# Nanobody mutations against a biotin carboxyl carrier protein

Target, the biotin carboxyl carrier protein of Prauserella acetyl-CoA carboxylase: MATIKATMPGVFYRCPSPGAEPYVAEGSDVSEGQTIALIEVMKTFNEVKAEVSGTVTKFLIADGDEVSMGQDIMEVDGA

Starting nanobody: QVQLQESGGGLVQPGGSLRLSCAASGFTASDYAMGWFRQAPGKEREFVAASIENYGKTNYADSVKGRFTISTDNAKNTVYLQMNSLNSGDTAVYYCAAARRLFGPWDDEENYDYWGQGTQVTVSS

Modelled complex:
Amino acid sequence: MATIKATMPGVFYRCPSPGAEPYVAEGSDVSEGQTIALIEVMKTFNEVKAEVSGTVTKFLIADGDEVSMGQDIMEVDGA
Amino acid sequence: QVQLQESGGGLVQPGGSLRLSCAASGFTASDYAMGWFRQAPGKEREFVAASIENYGKTNYADSVKGRFTISTDNAKNTVYLQMNSLNSGDTAVYYCAAARRLFGPWDDEENYDYWGQGTQVTVSS
């Protein structure tokens, strides 16, 4: 079991826009380099990319919640 | 088919007010970043205001902050720009725009995929 961590502080979003499907779903596969979320900092939306490949087991942060640098945001199995 | 149609432009005296409308069709405006940009003759198009209604977020250019208000009427799928305390520097063609995805600075016109045809606002004494 591995986790993906926030690379910057800011506001976390799972979707590319409010009405869109999440970049990745719990239970689906993710590939290293794949965009999995956004973090908004200073009115700029930054992509968060998976650092490992595996199966997404759990999102640890809700949409609209703040994250800190290094905070776990997603659990990935099989990494 | 995504379409944006601006209306409400016109001639107004300095210190006056106008409300611009942007009727959206083919998508739900509150699900997207919706922006207003303007272009004066001989100048580059510049950011005015934007909102991401379903996230409760707004962004204003410094030159209009406190004078302009962006809002959305979800029932009419229409975005408004209330412009108060207008001055000659506000004279321009105003464009409504929409961004399908949130990416990068949301005051950057290059991140907006759909554009209306524009409505003229003229402030003169």

The site comprises a target loop around Pro16, Ser17 and Pro18, with Tyr13 nearby, and a stretch from Glu40 to Glu47 that includes Lys43 and Phe45. The nanobody's CDR1 meets the loop, while CDR2 and CDR3 reach both regions. Numbering is sequential along each chain, not by an antibody scheme. All structures and binding outcomes here are computer predictions, not measurements.

## 1. D31Q/R100L/P105D

This variant ranks worse than the starting design. Originally, binder Asp31 has a backbone hydrogen bond with target Ser17, Arg100 grazes that serine, and Pro105 rests against target Thr44. The variant cannot be placed reliably, so its new contacts are unknown.

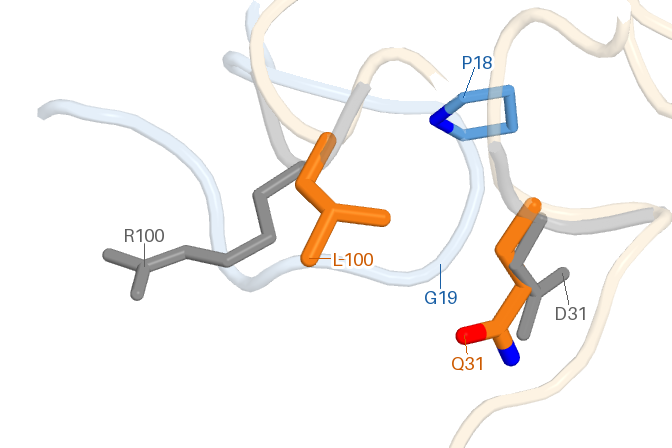
D31Q/R100L near target Pro18 and Gly19, with old side chains in gray, new ones in orange and target residues in blue. The close-ups each come from a single predicted structure, whose polar contacts are dashed; the text goes by what most predictions agree on, which may be fewer bonds.

## 2. N54V/Y55D/R100Y

The predicted effect is strongly negative. In the starting design, binder Asn54 and Tyr55 lie against target Pro18, and Tyr55 also meets Tyr13. Aspartate may be a poor substitute between these rings, but no dependable complex emerges to show it.

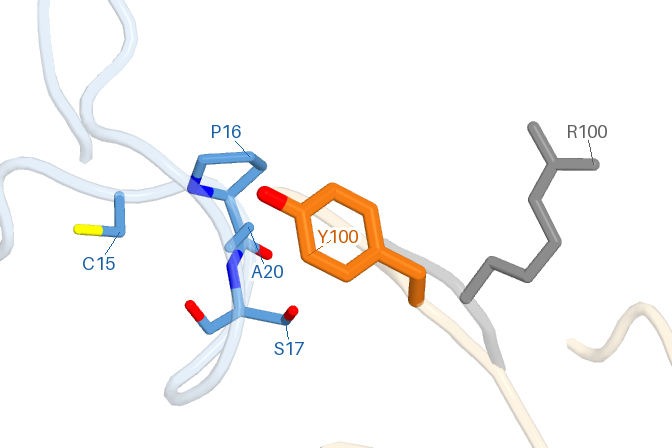
R100Y, overlaid on the earlier pose, near target Cys15, Pro16, Ser17 and Ala20.

## 3. N54E/L102F/P105Y

By the model, this variant is far less likely to bind. Binder Leu102 normally fits against target Ser17 and Phe45 while its backbone bonds to Pro16. Added aromatic bulk could crowd CDR3, although the new arrangement is uncertain.

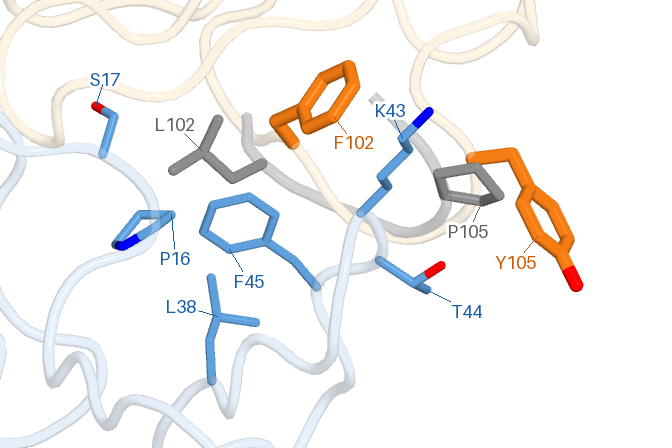
L102F/P105Y near target Pro16, Ser17, Thr44 and Phe45.

## 4. I52F/Y55R/G104F

These mutations are expected to hurt substantially. Binder Ile52 bridges target Pro18 and Phe45, and Gly104 pairs with the Phe45 backbone. Phenylalanine may be too large at either position, but the variant has no trustworthy placement.

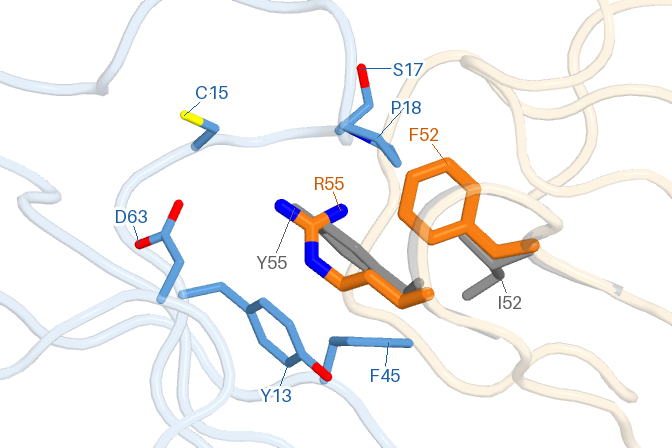
I52F/Y55R, overlaid on the earlier pose, near target Tyr13, Pro18 and Phe45.

## 5. I52V/N59F/R100K

This combination ranks far worse, and its binding geometry is unresolved. Valine shortens the binder's bridge between target Pro18 and Phe45, while phenylalanine cannot reproduce Asn59's side-chain hydrogen bonding at target Lys43. Either change could contribute.

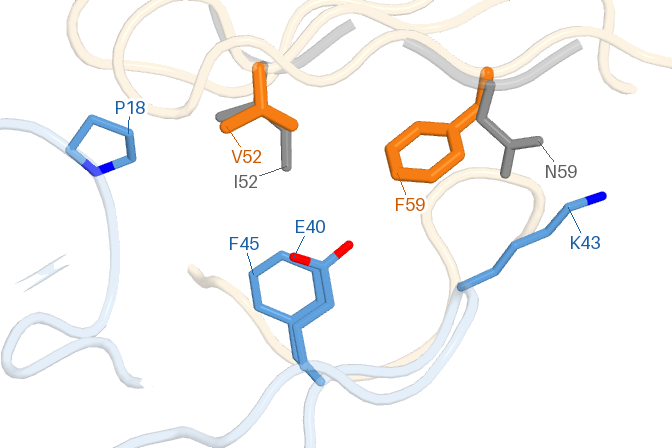
I52V/N59F near target Pro18, Glu40, Lys43 and Phe45.

## 6. I52V/T58Y/G104S

The variant is predicted to weaken binding sharply. Binder Thr58 and Gly104 originally make backbone hydrogen bonds with target Lys43 and Phe45, respectively. Even serine might disturb a backbone shape that glycine allows, though the modelled complex is too uncertain to tell.

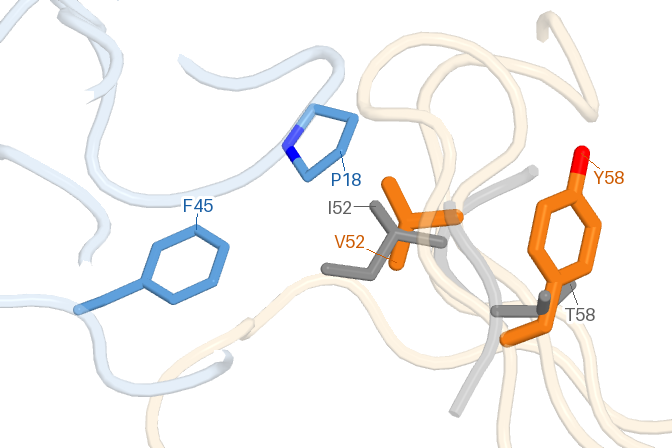
I52V/T58Y near target Pro18 and Phe45.

## 7. D31V/Y55R/N59V

The predicted effect is large and negative. The mutations remove the binder's aromatic ring beside target Tyr13 and Pro18, and polar side chains near Ser17 and Lys43. No credible arrangement shows what replaces these contacts.

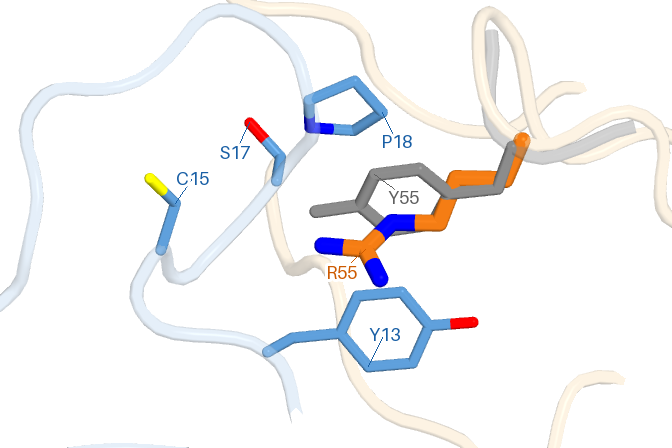
Y55R, overlaid on the earlier pose, near target Tyr13, Cys15, Ser17 and Pro18.

## 8. S30K/N59D/L102F

This variant ranks far below the starting design. Binder Ser30 only brushes target Pro18, and Asp59 could in principle attract target Lys43, yet the complex is poorly defined. L102F recurs from variant 3, consistent with limited room beside target Phe45.

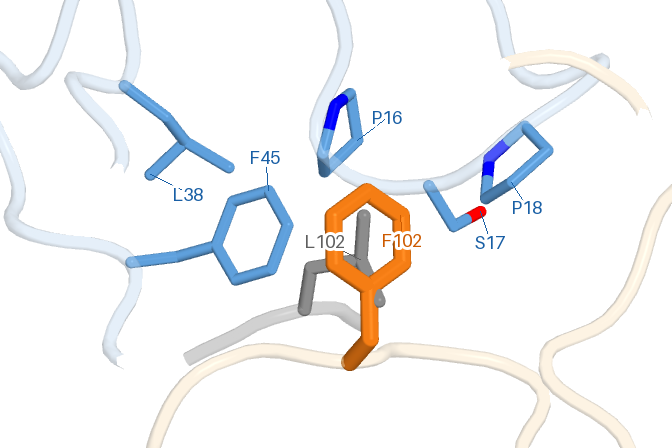
L102F near target Pro16, Ser17, Leu38 and Phe45.

## 9. D31S/W106L

The pair is expected to hurt considerably, leaving the starting design as the current lead. Binder Trp106 covers target Lys43 and Phe45 and hydrogen-bonds to the Lys43 backbone, while Asp31 meets Ser17 and Gly19. Both side chains shrink, and without a reliable structure their effects cannot be separated.

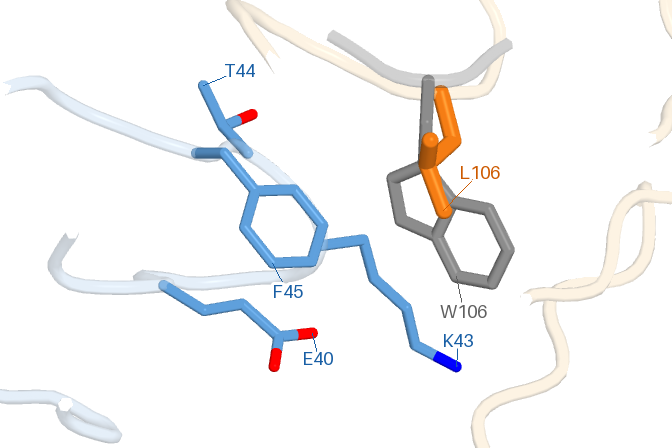
W106L near target Glu40, Lys43, Thr44 and Phe45.

## 10. N54T/R101W

This variant ranks better and becomes the current lead. Binder Thr54 keeps the contact with target Pro18, while Trp101 settles against Pro16, which arginine scarcely reached. Aromatic rings pack well against proline, a plausible source of the gain. Binder Asp31 also gains contact with Pro18, and Arg100 a backbone hydrogen bond with Ser17.

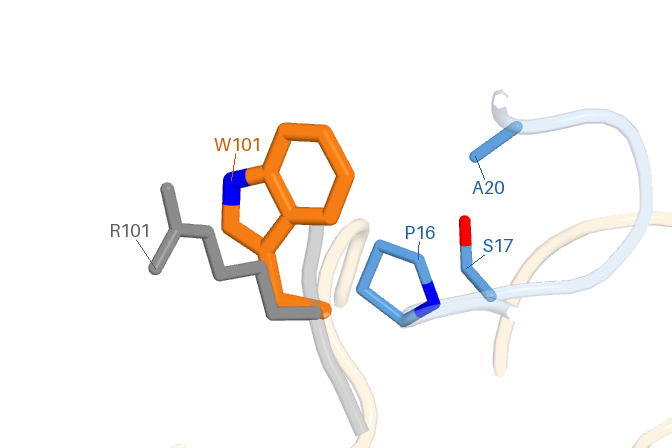
R101W near target Pro16, Ser17 and Ala20.

## 11. T54S/R100Q/W101I

The variant is less likely to bind than the current lead, by the model. Binder Ser54 and Gln100 preserve the contacts with target Pro18 and Ser17, but Ile101 only skims Pro16. This supports a role for the broad tryptophan ring, without isolating it.

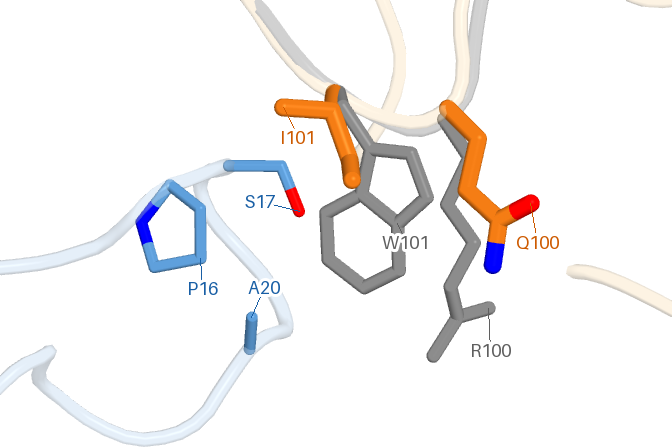
R100Q/W101I near target Pro16, Ser17 and Ala20.

## 12. N59Y/R100V/W106L

These mutations are predicted to strengthen binding greatly and are carried forward. Binder Asn59 touched only target Lys43, whereas Tyr59 also reaches Glu40 and hydrogen-bonds to it, which phenylalanine's side chain could not do. Val100 keeps the backbone bond with Ser17. Leu106 retains its backbone pairing with Lys43 and contact with Phe45, so W106L, also present in variant 9, is tolerated here.

Binder Phe47 and Asp107 now meet target Lys43, perhaps compensating for the lost tryptophan, while Lys57 no longer lies against Glu40.

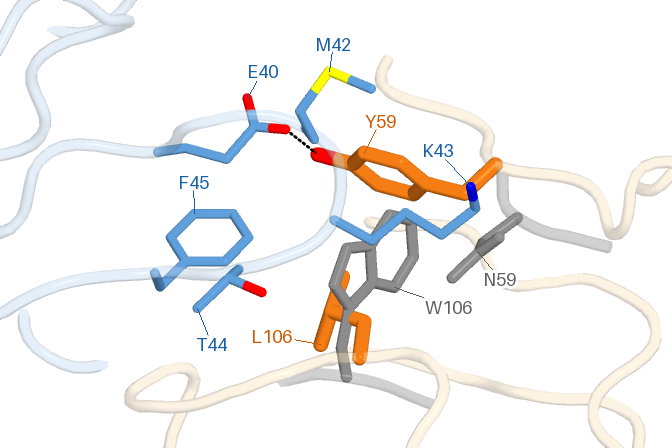
N59Y/W106L near target Glu40, Met42, Lys43 and Phe45.

## 13. D31S/Y55W

The pair ranks far worse than the current lead. Binder Ser31 exchanges aspartate's backbone pairing and packing with target Gly19 for a backbone bond with Ser17. Trp55 keeps Tyr13 and Pro18 and adds Ser17, so the contacts do not readily explain so large a drop. D31S is shared with variant 9, which makes it a suspect.

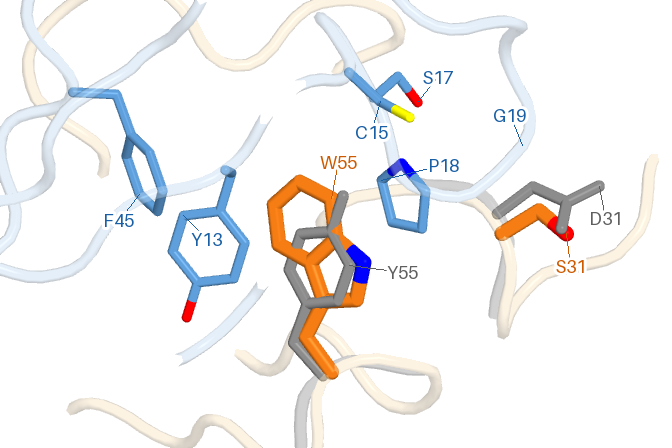
D31S/Y55W near target Tyr13, Ser17, Pro18 and Gly19.

## 14. Y32W/Y55G/G104V

The predicted effect is heavily negative, and no convincing complex forms. Binder Tyr32 was only marginally in contact with target Pro18. Likelier causes are the loss of the Tyr55 ring from target Tyr13 and Pro18, or a branched valine where Gly104 pairs with Phe45.

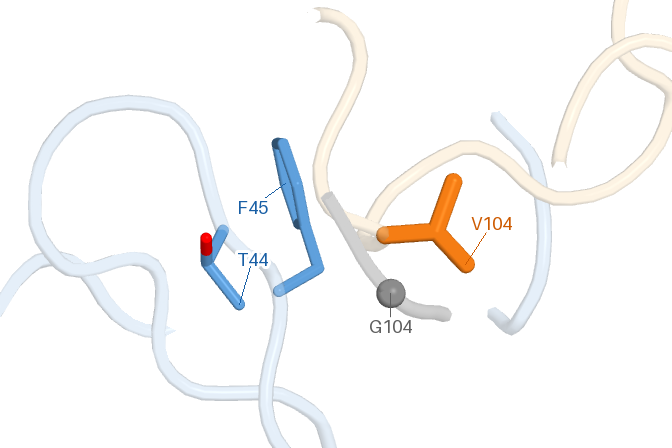
G104V, overlaid on the earlier pose, near target Thr44 and Phe45.

## 15. T54N/Y59N/F103R

This variant is much less likely to bind, by the model. Binder Asn54 still meets target Pro18, but Asn59 loses Glu40, and Phe47 and Asp107 leave Lys43. Arg103 gives up phenylalanine's contact with target Glu47 despite its complementary charge. New contacts from binder Tyr32, Lys57 and Thr58 apparently do not compensate.

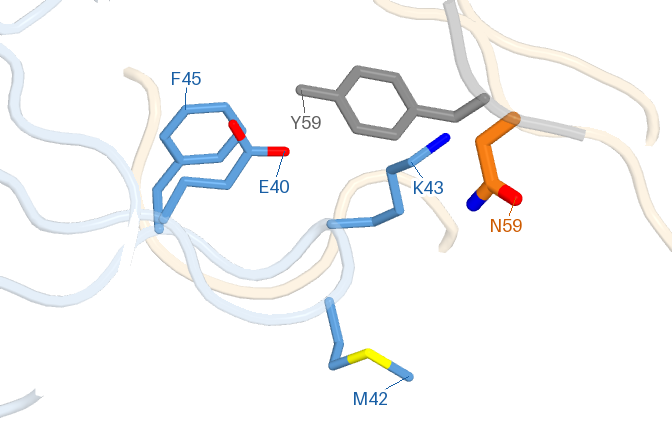
Y59N near target Glu40, Met42, Lys43 and Phe45.

## 16. Y32H/F103A/P105R

The variant ranks better and replaces the current lead. Binder His32 stays peripheral, brushing target Ser17 instead of Pro18, and Ala103 still meets Glu47 without a ring. Arg105 lies against Thr44, which proline only grazed in the preceding lead. Binder Leu106 gains contact with Lys43, and Asp31 with Pro18, while Leu102 loses Pro18. A closer CDR3 fit along Lys43 and Thr44 may explain the gain.

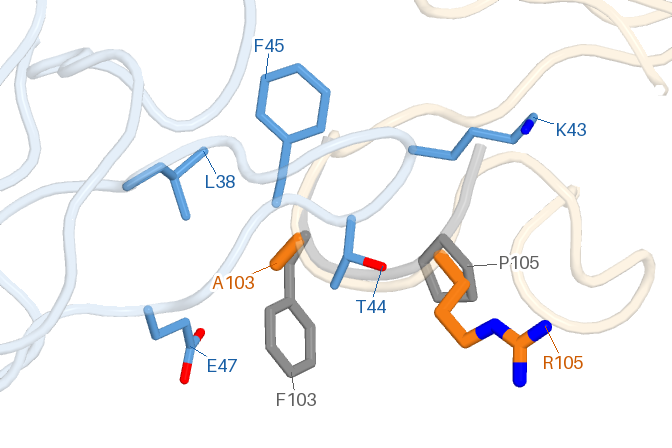
F103A/P105R near target Lys43, Thr44, Phe45 and Glu47.

## What the predictions favor

Variant 16 is the best design overall, ranking far above the start with a confidently modelled interface. It carries Y32H/N54T/N59Y/R100V/R101W/F103A/P105R/W106L.

Final nanobody: QVQLQESGGGLVQPGGSLRLSCAASGFTASDHAMGWFRQAPGKEREFVAASIETYGKTYYADSVKGRFTISTDNAKNTVYLQMNSLNSGDTAVYYCAAAVWLAGRLDDEENYDYWGQGTQVTVSS

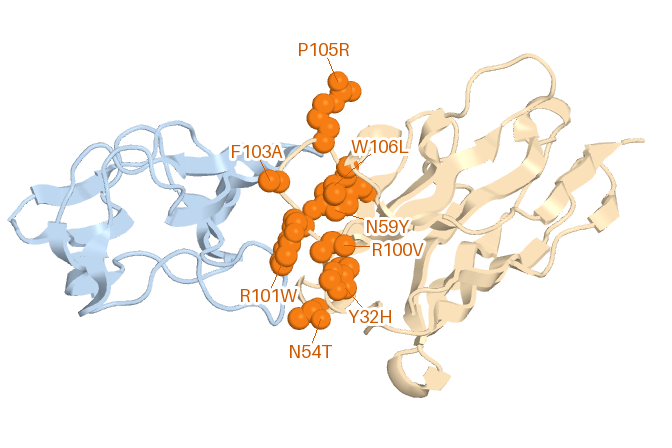
The final complex, with the target in pale blue, the binder in pale orange and mutated side chains as orange spheres.

On the loop side, the predictions favor ring and aliphatic packing: binder Trp101 against target Pro16, Tyr55 against Tyr13 and Pro18, and Ile52 between Pro18 and Phe45. On the other side, they favor binder Tyr59, whose ring and hydroxyl suit target Lys43 and Glu40, with Lys57 forming a salt bridge to Glu40.

CDR3 appears to be anchored through its backbone, with binder Leu102, Gly104 and Leu106 bonding to target Pro16, Phase-matched contacts aside, Phe45 and Lys43, respectively. Valine suffices at binder position 100 and alanine at 103, while 105 accommodates a long arginine.

The predictions argue against adding bulk at 102 or 104 and against replacing Asp31, Ile52 or Tyr55. Every variant with such a change ranks worse, although each also carries other mutations, so these cautions remain inferences.